A tryptophan on a helix of the target, a bacterial ABM domain-containing protein, lay where all three binding loops of a nanobody met. None of the nanobodies described here was made or assayed, so every structure and binding effect is a prediction.

Target sequence: MTSRVYVLAQFKPKAGKEAELFNVLKSLEPDSYREEGCIQYMLTRQIDHPSATRNDYPIVFNEIWQDAESWAAHGRRKQIQHFFNSQVKDPAGLVEDAIVTAYSDEGYDYDAPCFDV

Starting nanobody: DVQLVESGGGLVQPGGSLRLSCAASGFDIEFSGMGWFRQAPGKEREFIGAIDVLYDLTYYADSEQGRFTISRDNSKNTLYLQMNSLRPEDTAVYYCAKHKNLLSKKFGPKEYDYWGQGTLVTVSS

The two are predicted to dock like this:
Amino acid sequence: MTSRVYVLAQFKPKAGKEAELFNVLKSLEPDSYREEGCIQYMLTRQIDHPSATRNDYPIVFNEIWQDAESWAAHGRRKQIQHFFNSQVKDPAGLVEDAIVTAYSDEGYDYDAPCFDV
Amino acid sequence: DVQLVESGGGLVQPGGSLRLSCAASGFDIEFSGMGWFRQAPGKEREFIGAIDVLYDLTYYADSEQGRFTISRDNSKNTLYLQMNSLRPEDTAVYYCAKHKNLLSKKFGPKEYDYWGQGTLVTVSS
């Protein structure tokens, strides 16, 4: 059983651009879900909750990939590279900063019997 | 263990070219933000450029744009710095570094958690 890769791609929008950036990022979901090895590709927005620490990166892609190779293949797609060049690298783009972190499930057994009640 | 080993430094005449290498071990550069810095004697470490390898995003310091090119070979786990039109003021120890964060647009030295030992480049006639 291979270890899945959990990725948090966290975006800090430029001032006043949060809603526009969210819509642009949302447009990446359909074709990304069709990629081989994509298990989850879900855009979320930070909430204001008393039990949660706020950070400066309110827009997050919650990604799960079958393996690191599937995630790397995602990064090589032209649509994905175009997004990062136009919105992150370009001074006219909507993104002020981004942080990507990756986590392993260390081979967790998703067929575990907790669902056989 | 994460290690970065620079090589390719040396003596070159003004107007010359040099290609530096940064061999990485203990991690895959394909999933990393990588950077090049330099430090001249008596000066602070200066940012040259950075690459987010997975997304092929490159950034260069304004003063170095056009003369220096960052590239990599993922199969050799190696980062490169091609330096052209070298000047005496390019004389420095050159360092490669691994960024704490993929995709970050913050390039101060404190944003990098692993550094190579450096390779000396001397530009003189």

Numbered sequentially along each chain, that tryptophan was W71. Binder F31 in CDR1, L54 in CDR2 and L102 in CDR3 all rested against it, and binder E30 formed a salt bridge with target R76. Other CDR2 residues reached along the helical surface to target F84, N85 and K89, while CDR3 also met V88 and the strand residues A98 and V100. Each mutant was built from, and compared with, the best design up to that point, called the parent.

## Mutant 1: L103S

When L103S was introduced in CDR3, predicted binding became much looser. The leucine had lain against target F84, A98 and V100, between helix and strand, but with serine the nanobody could not be placed reliably. A small, polar side chain was probably a poor partner for this greasy patch.

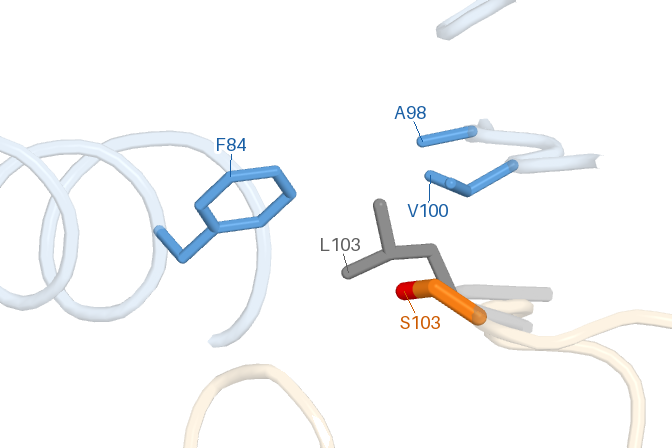
L103S beside target F84, A98 and V100, with the old side chain in gray, the new one in orange and target residues in blue. These views use one predicted model apiece and draw its polar contacts as dashes; the text counts only contacts that most of the models share.

## Mutant 2: D56N

The predicted affinity conferred by D56N in CDR2 exceeded that of the parent. Aspartate had only grazed target Q81, and asparagine grazed both Q81 and N85. Such light contacts explain little, although a neutral amide may cost less than a carboxylate to draw partly out of water. D56N was carried forward.

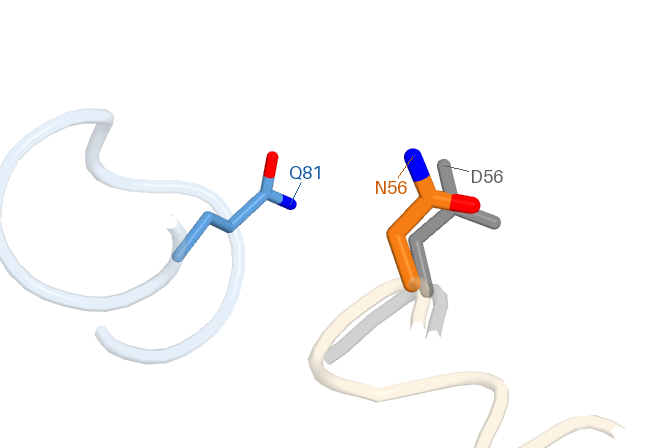
D56N next to target Q81.

## Mutant 3: L103W

With L103W, the computed verdict was a large impairment. Tryptophan kept the leucine's contacts with target F84, A98 and V100 and added V88, while binder K105 gained a hydrogen bond to the backbone of target V95. These contacts do not explain the loss, though the bulky ring may have been hard to accommodate.

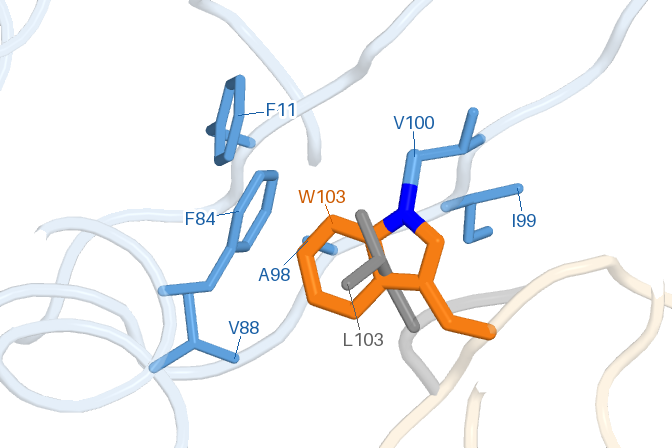
L103W among target F11, F84, V88, A98, I99 and V100.

## Mutant 4: F31I

Introducing F31I in CDR1 gave far looser binding in the model. Phenylalanine had covered target A68, W71 and A72, whereas the isoleucine mutant had no dependable bound arrangement. Alanines leave a shallow surface beside a tryptophan, and a flat ring probably suited it better than a branched chain.

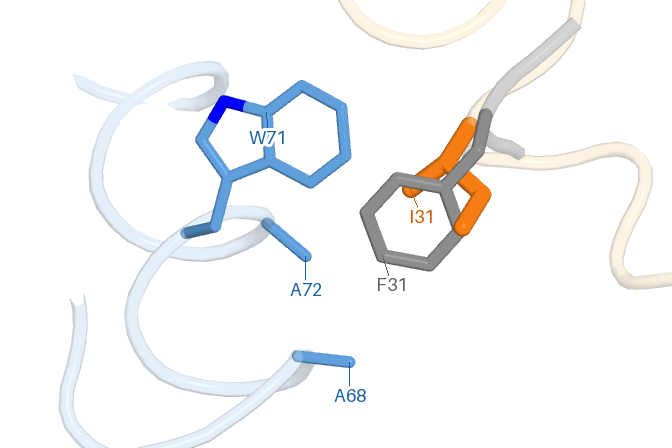
F31I against target A68, W71 and A72.

## Mutant 5: L103F

The affinity expected from L103F trailed the parent's by a wide margin. The ring retained target A98 and V100 but traded F84 for V88. Together with the tryptophan result, this suggested that being hydrophobic was not enough at position 103, and that size or shape also mattered.

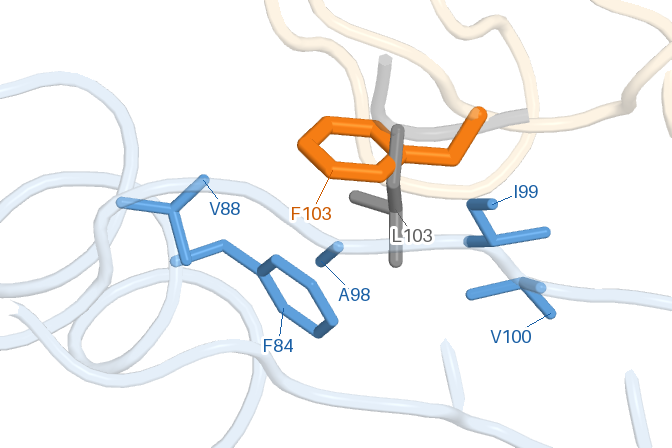
L103F with target F84, V88, A98, I99 and V100.

## Mutant 6: S104M

For S104M in CDR3, the prediction was severely impaired binding. Serine had merely brushed target A98, yet methionine left the complex without a trustworthy structure. So faint a contact cannot account for this, but the loop may have needed a small or polar residue here to hold its shape.

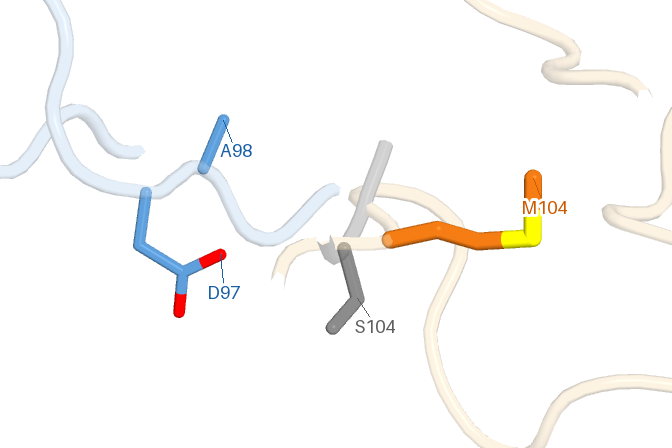
S104M laid onto the parent's pose, near target D97 and A98.

## Mutant 7: F31L/L57Y

When F31L/L57Y was introduced across CDR1 and CDR2, modelled binding loosened greatly. In the parent, F31 had met target A68, W71 and A72, and L57 had met target F84 and N85. The mutant could not be positioned with confidence. Losing the ring at 31 was a plausible cause, given F31I, but neither mutation was examined alone.

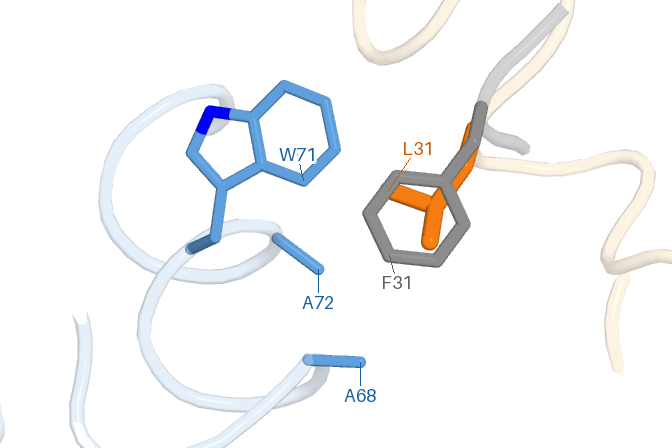
The F31L mutation beside target A68, W71 and A72.

## Mutant 8: L103Q/S104Y

The computed affinity of L103Q/S104Y fell far below the parent's. No reliable complex emerged to show what replaced the leucine's contacts with target F84, A98 and V100, or the serine's light touch on A98. A polar amide facing a hydrophobic patch, extra bulk at 104, or both could have been responsible.

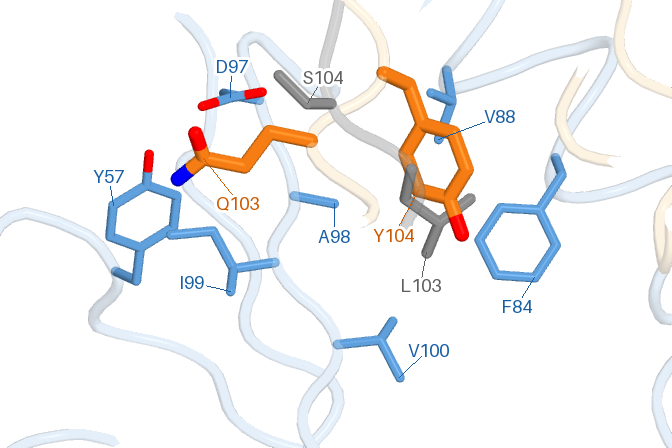
L103Q/S104Y laid onto the parent's pose, with target residues including F84, V88, D97, A98 and V100.

## Mutant 9: L103V

With L103V, the verdict for predicted binding was improvement. Valine kept target V100 but gave up F84 and A98, so the contacts alone did not explain the gain. Unlike serine, it preserved a nonpolar surface, and its compact shape may have let CDR3 settle more easily than leucine or an aromatic ring did. L103V joined D56N in the parent.

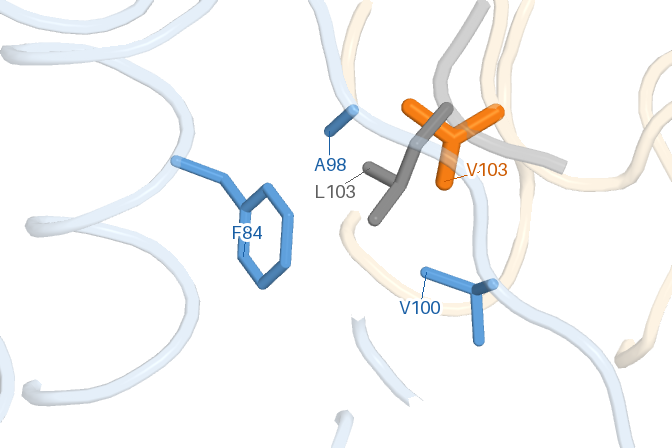
L103V facing target F84, A98 and V100.

## Mutant 10: Y55F

Introducing Y55F in CDR2 led to looser predicted binding. Phenylalanine lay against target G75, I80 and F84 just as tyrosine had. The hydroxyl therefore seemed to contribute something, although the contacts did not reveal what.

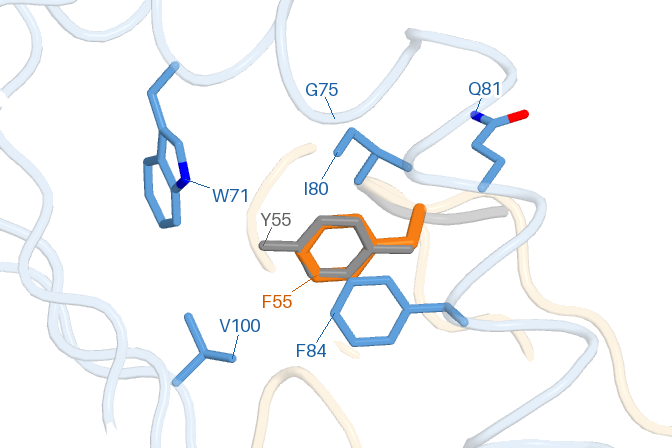
Y55F amid target W71, G75, I80, Q81, F84 and V100.

## Mutant 11: Y55V

The modelled affinity of Y55V lagged far behind that of the parent. Tyrosine had spanned target G75, I80 and F84, and with valine no convincing bound structure was found. Removing the ring cost more than removing only the hydroxyl, probably because a short side chain could not bridge those residues.

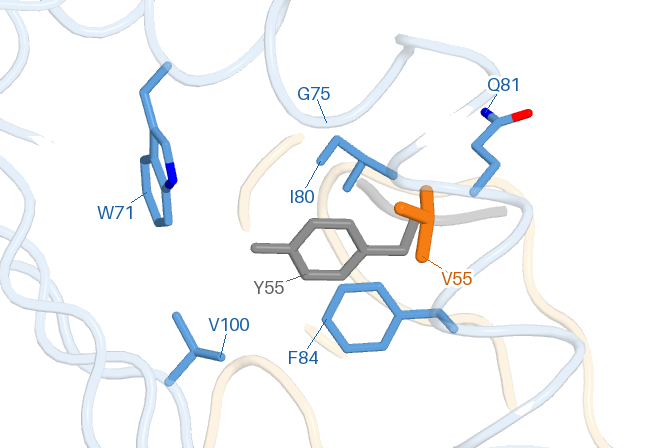
Y55V with target residues including G75, I80 and F84.

## Mutant 12: V103Y

For V103Y, the computed outcome was a major impairment. Valine had rested on target V100, while tyrosine left the nanobody's placement uncertain. This echoed tryptophan and phenylalanine at the same position and strengthened the inference that aromatic rings fitted poorly there.

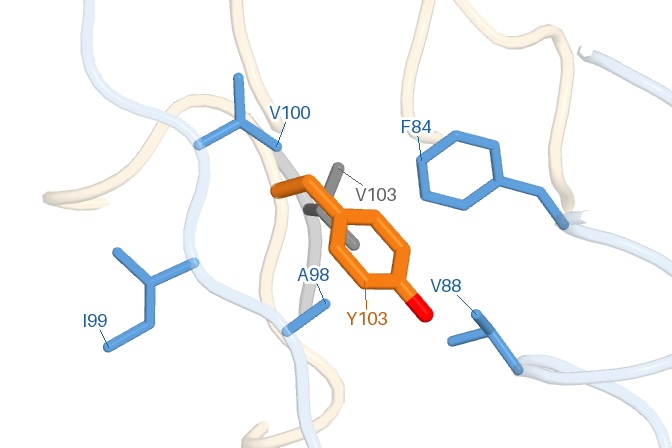
V103Y near target F84, V88, A98, I99 and V100.

## Mutant 13: Y59E

When Y59E was introduced in CDR2, binding was predicted to loosen. Tyrosine had leaned on target K89, but glutamate made no lasting target contact, although binder V103 picked up target F84. Opposite charges did not guarantee a salt bridge, and the lysine's long hydrocarbon stem may have been better served by a ring.

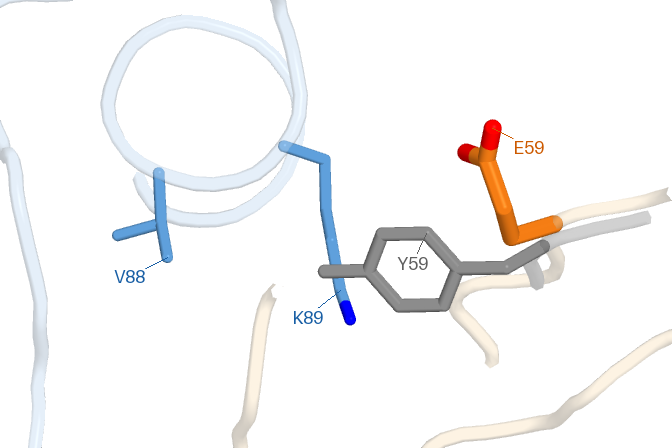
Y59E beside target V88 and K89.

## Mutant 14: M34L/L57I

The predicted affinity conferred by M34L/L57I surpassed the parent's. Position 34 in CDR1 had no persistent contact with the target as either methionine or leucine. In CDR2, isoleucine at 57 kept target F84 and exchanged N85 for K89, while neighbouring binder N56 now pressed against target Q81 and made a backbone hydrogen bond to N85.

CDR2 appeared to sit more snugly, but an indirect effect from position 34 was also possible, so the credit could not be divided. Both mutations were carried forward.

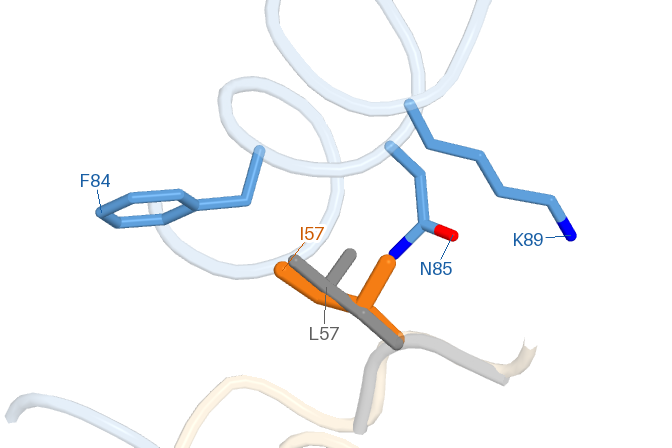
The L57I mutation with target F84, N85 and K89.

## Mutant 15: L102I

With L102I in CDR3, the verdict for modelled binding was essentially no change. Leucine had nestled against target W71 and V100, whereas isoleucine only skimmed them. The position seemed to tolerate a similar aliphatic residue despite the lighter contact, and the parent kept L102.

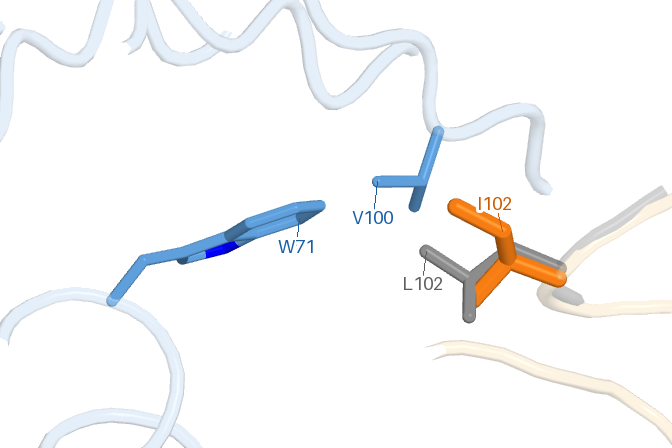
L102I next to target W71 and V100.

## Mutant 16: Y55V/K105I

Introducing Y55V/K105I made predicted binding much looser. Binder Y55 had covered target G75, I80 and F84, while K105 in CDR3 had lain along V88 and hydrogen-bonded to the backbone of target V88, V95 and E96. The mutant had no credible bound position. An isoleucine side chain cannot donate such bonds, but Y55V had already been very damaging alone, so the cost of K105I remained unknown.

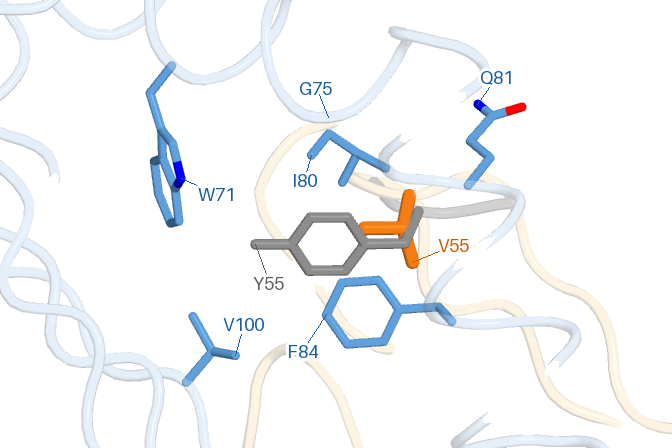
The Y55V mutation among target W71, G75, I80, Q81, F84 and V100.

## The final design and what the target favored

The best design overall was mutant 14, which carried M34L/D56N/L57I/L103V relative to the start. It was predicted to bind far better than the starting nanobody, and its interface was modelled with confidence.

Final nanobody: DVQLVESGGGLVQPGGSLRLSCAASGFDIEFSGLGWFRQAPGKEREFIGAIDVLYNITYYADSEQGRFTISRDNSKNTLYLQMNSLRPEDTAVYYCAKHKNLVSKKFGPKEYDYWGQGTLVTVSS

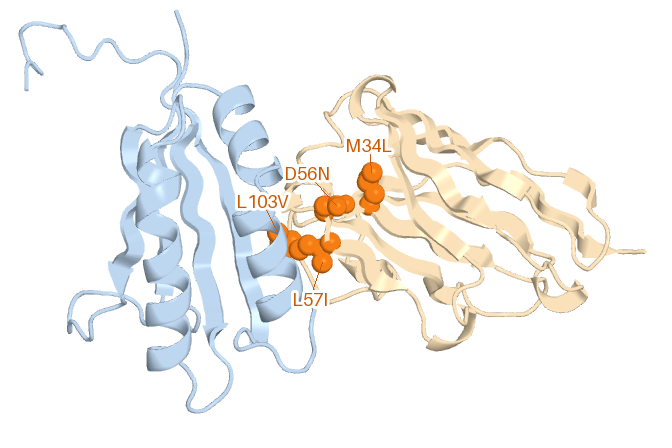
The final complex, with the target in pale blue, the binder in pale orange and the side chains that differ from the start as orange spheres.

Over the target's helices, the predictions favored aromatic side chains: phenylalanine at binder position 31 against A68, W71 and A72, tyrosine at 55 against G75, I80 and F84, and tyrosine at 59 against K89. Aliphatic residues filled in around them, with L54 on target W71, leucine or isoleucine at 102 near target W71 and V100, and I57 on target F84 and K89, although I57 was assessed only together with L34. At 103, facing the strand, they favored a compact, nonpolar valine.

Among the polar positions, the predictions preferred neutral asparagine to aspartate at 56. The final interface also held the salt bridge from binder E30 to target R76, a backbone hydrogen bond from binder T58 to target K89, and the bonds from binder K105 to the target backbone, though none of these was probed in isolation.

The predictions argued against replacing the rings at 31 and 55 with aliphatic chains, removing the hydroxyl at 55, or placing glutamate at 59 or methionine at 104. At 103 they disfavored both serine and aromatic bulk, even when the larger residue touched more of the target.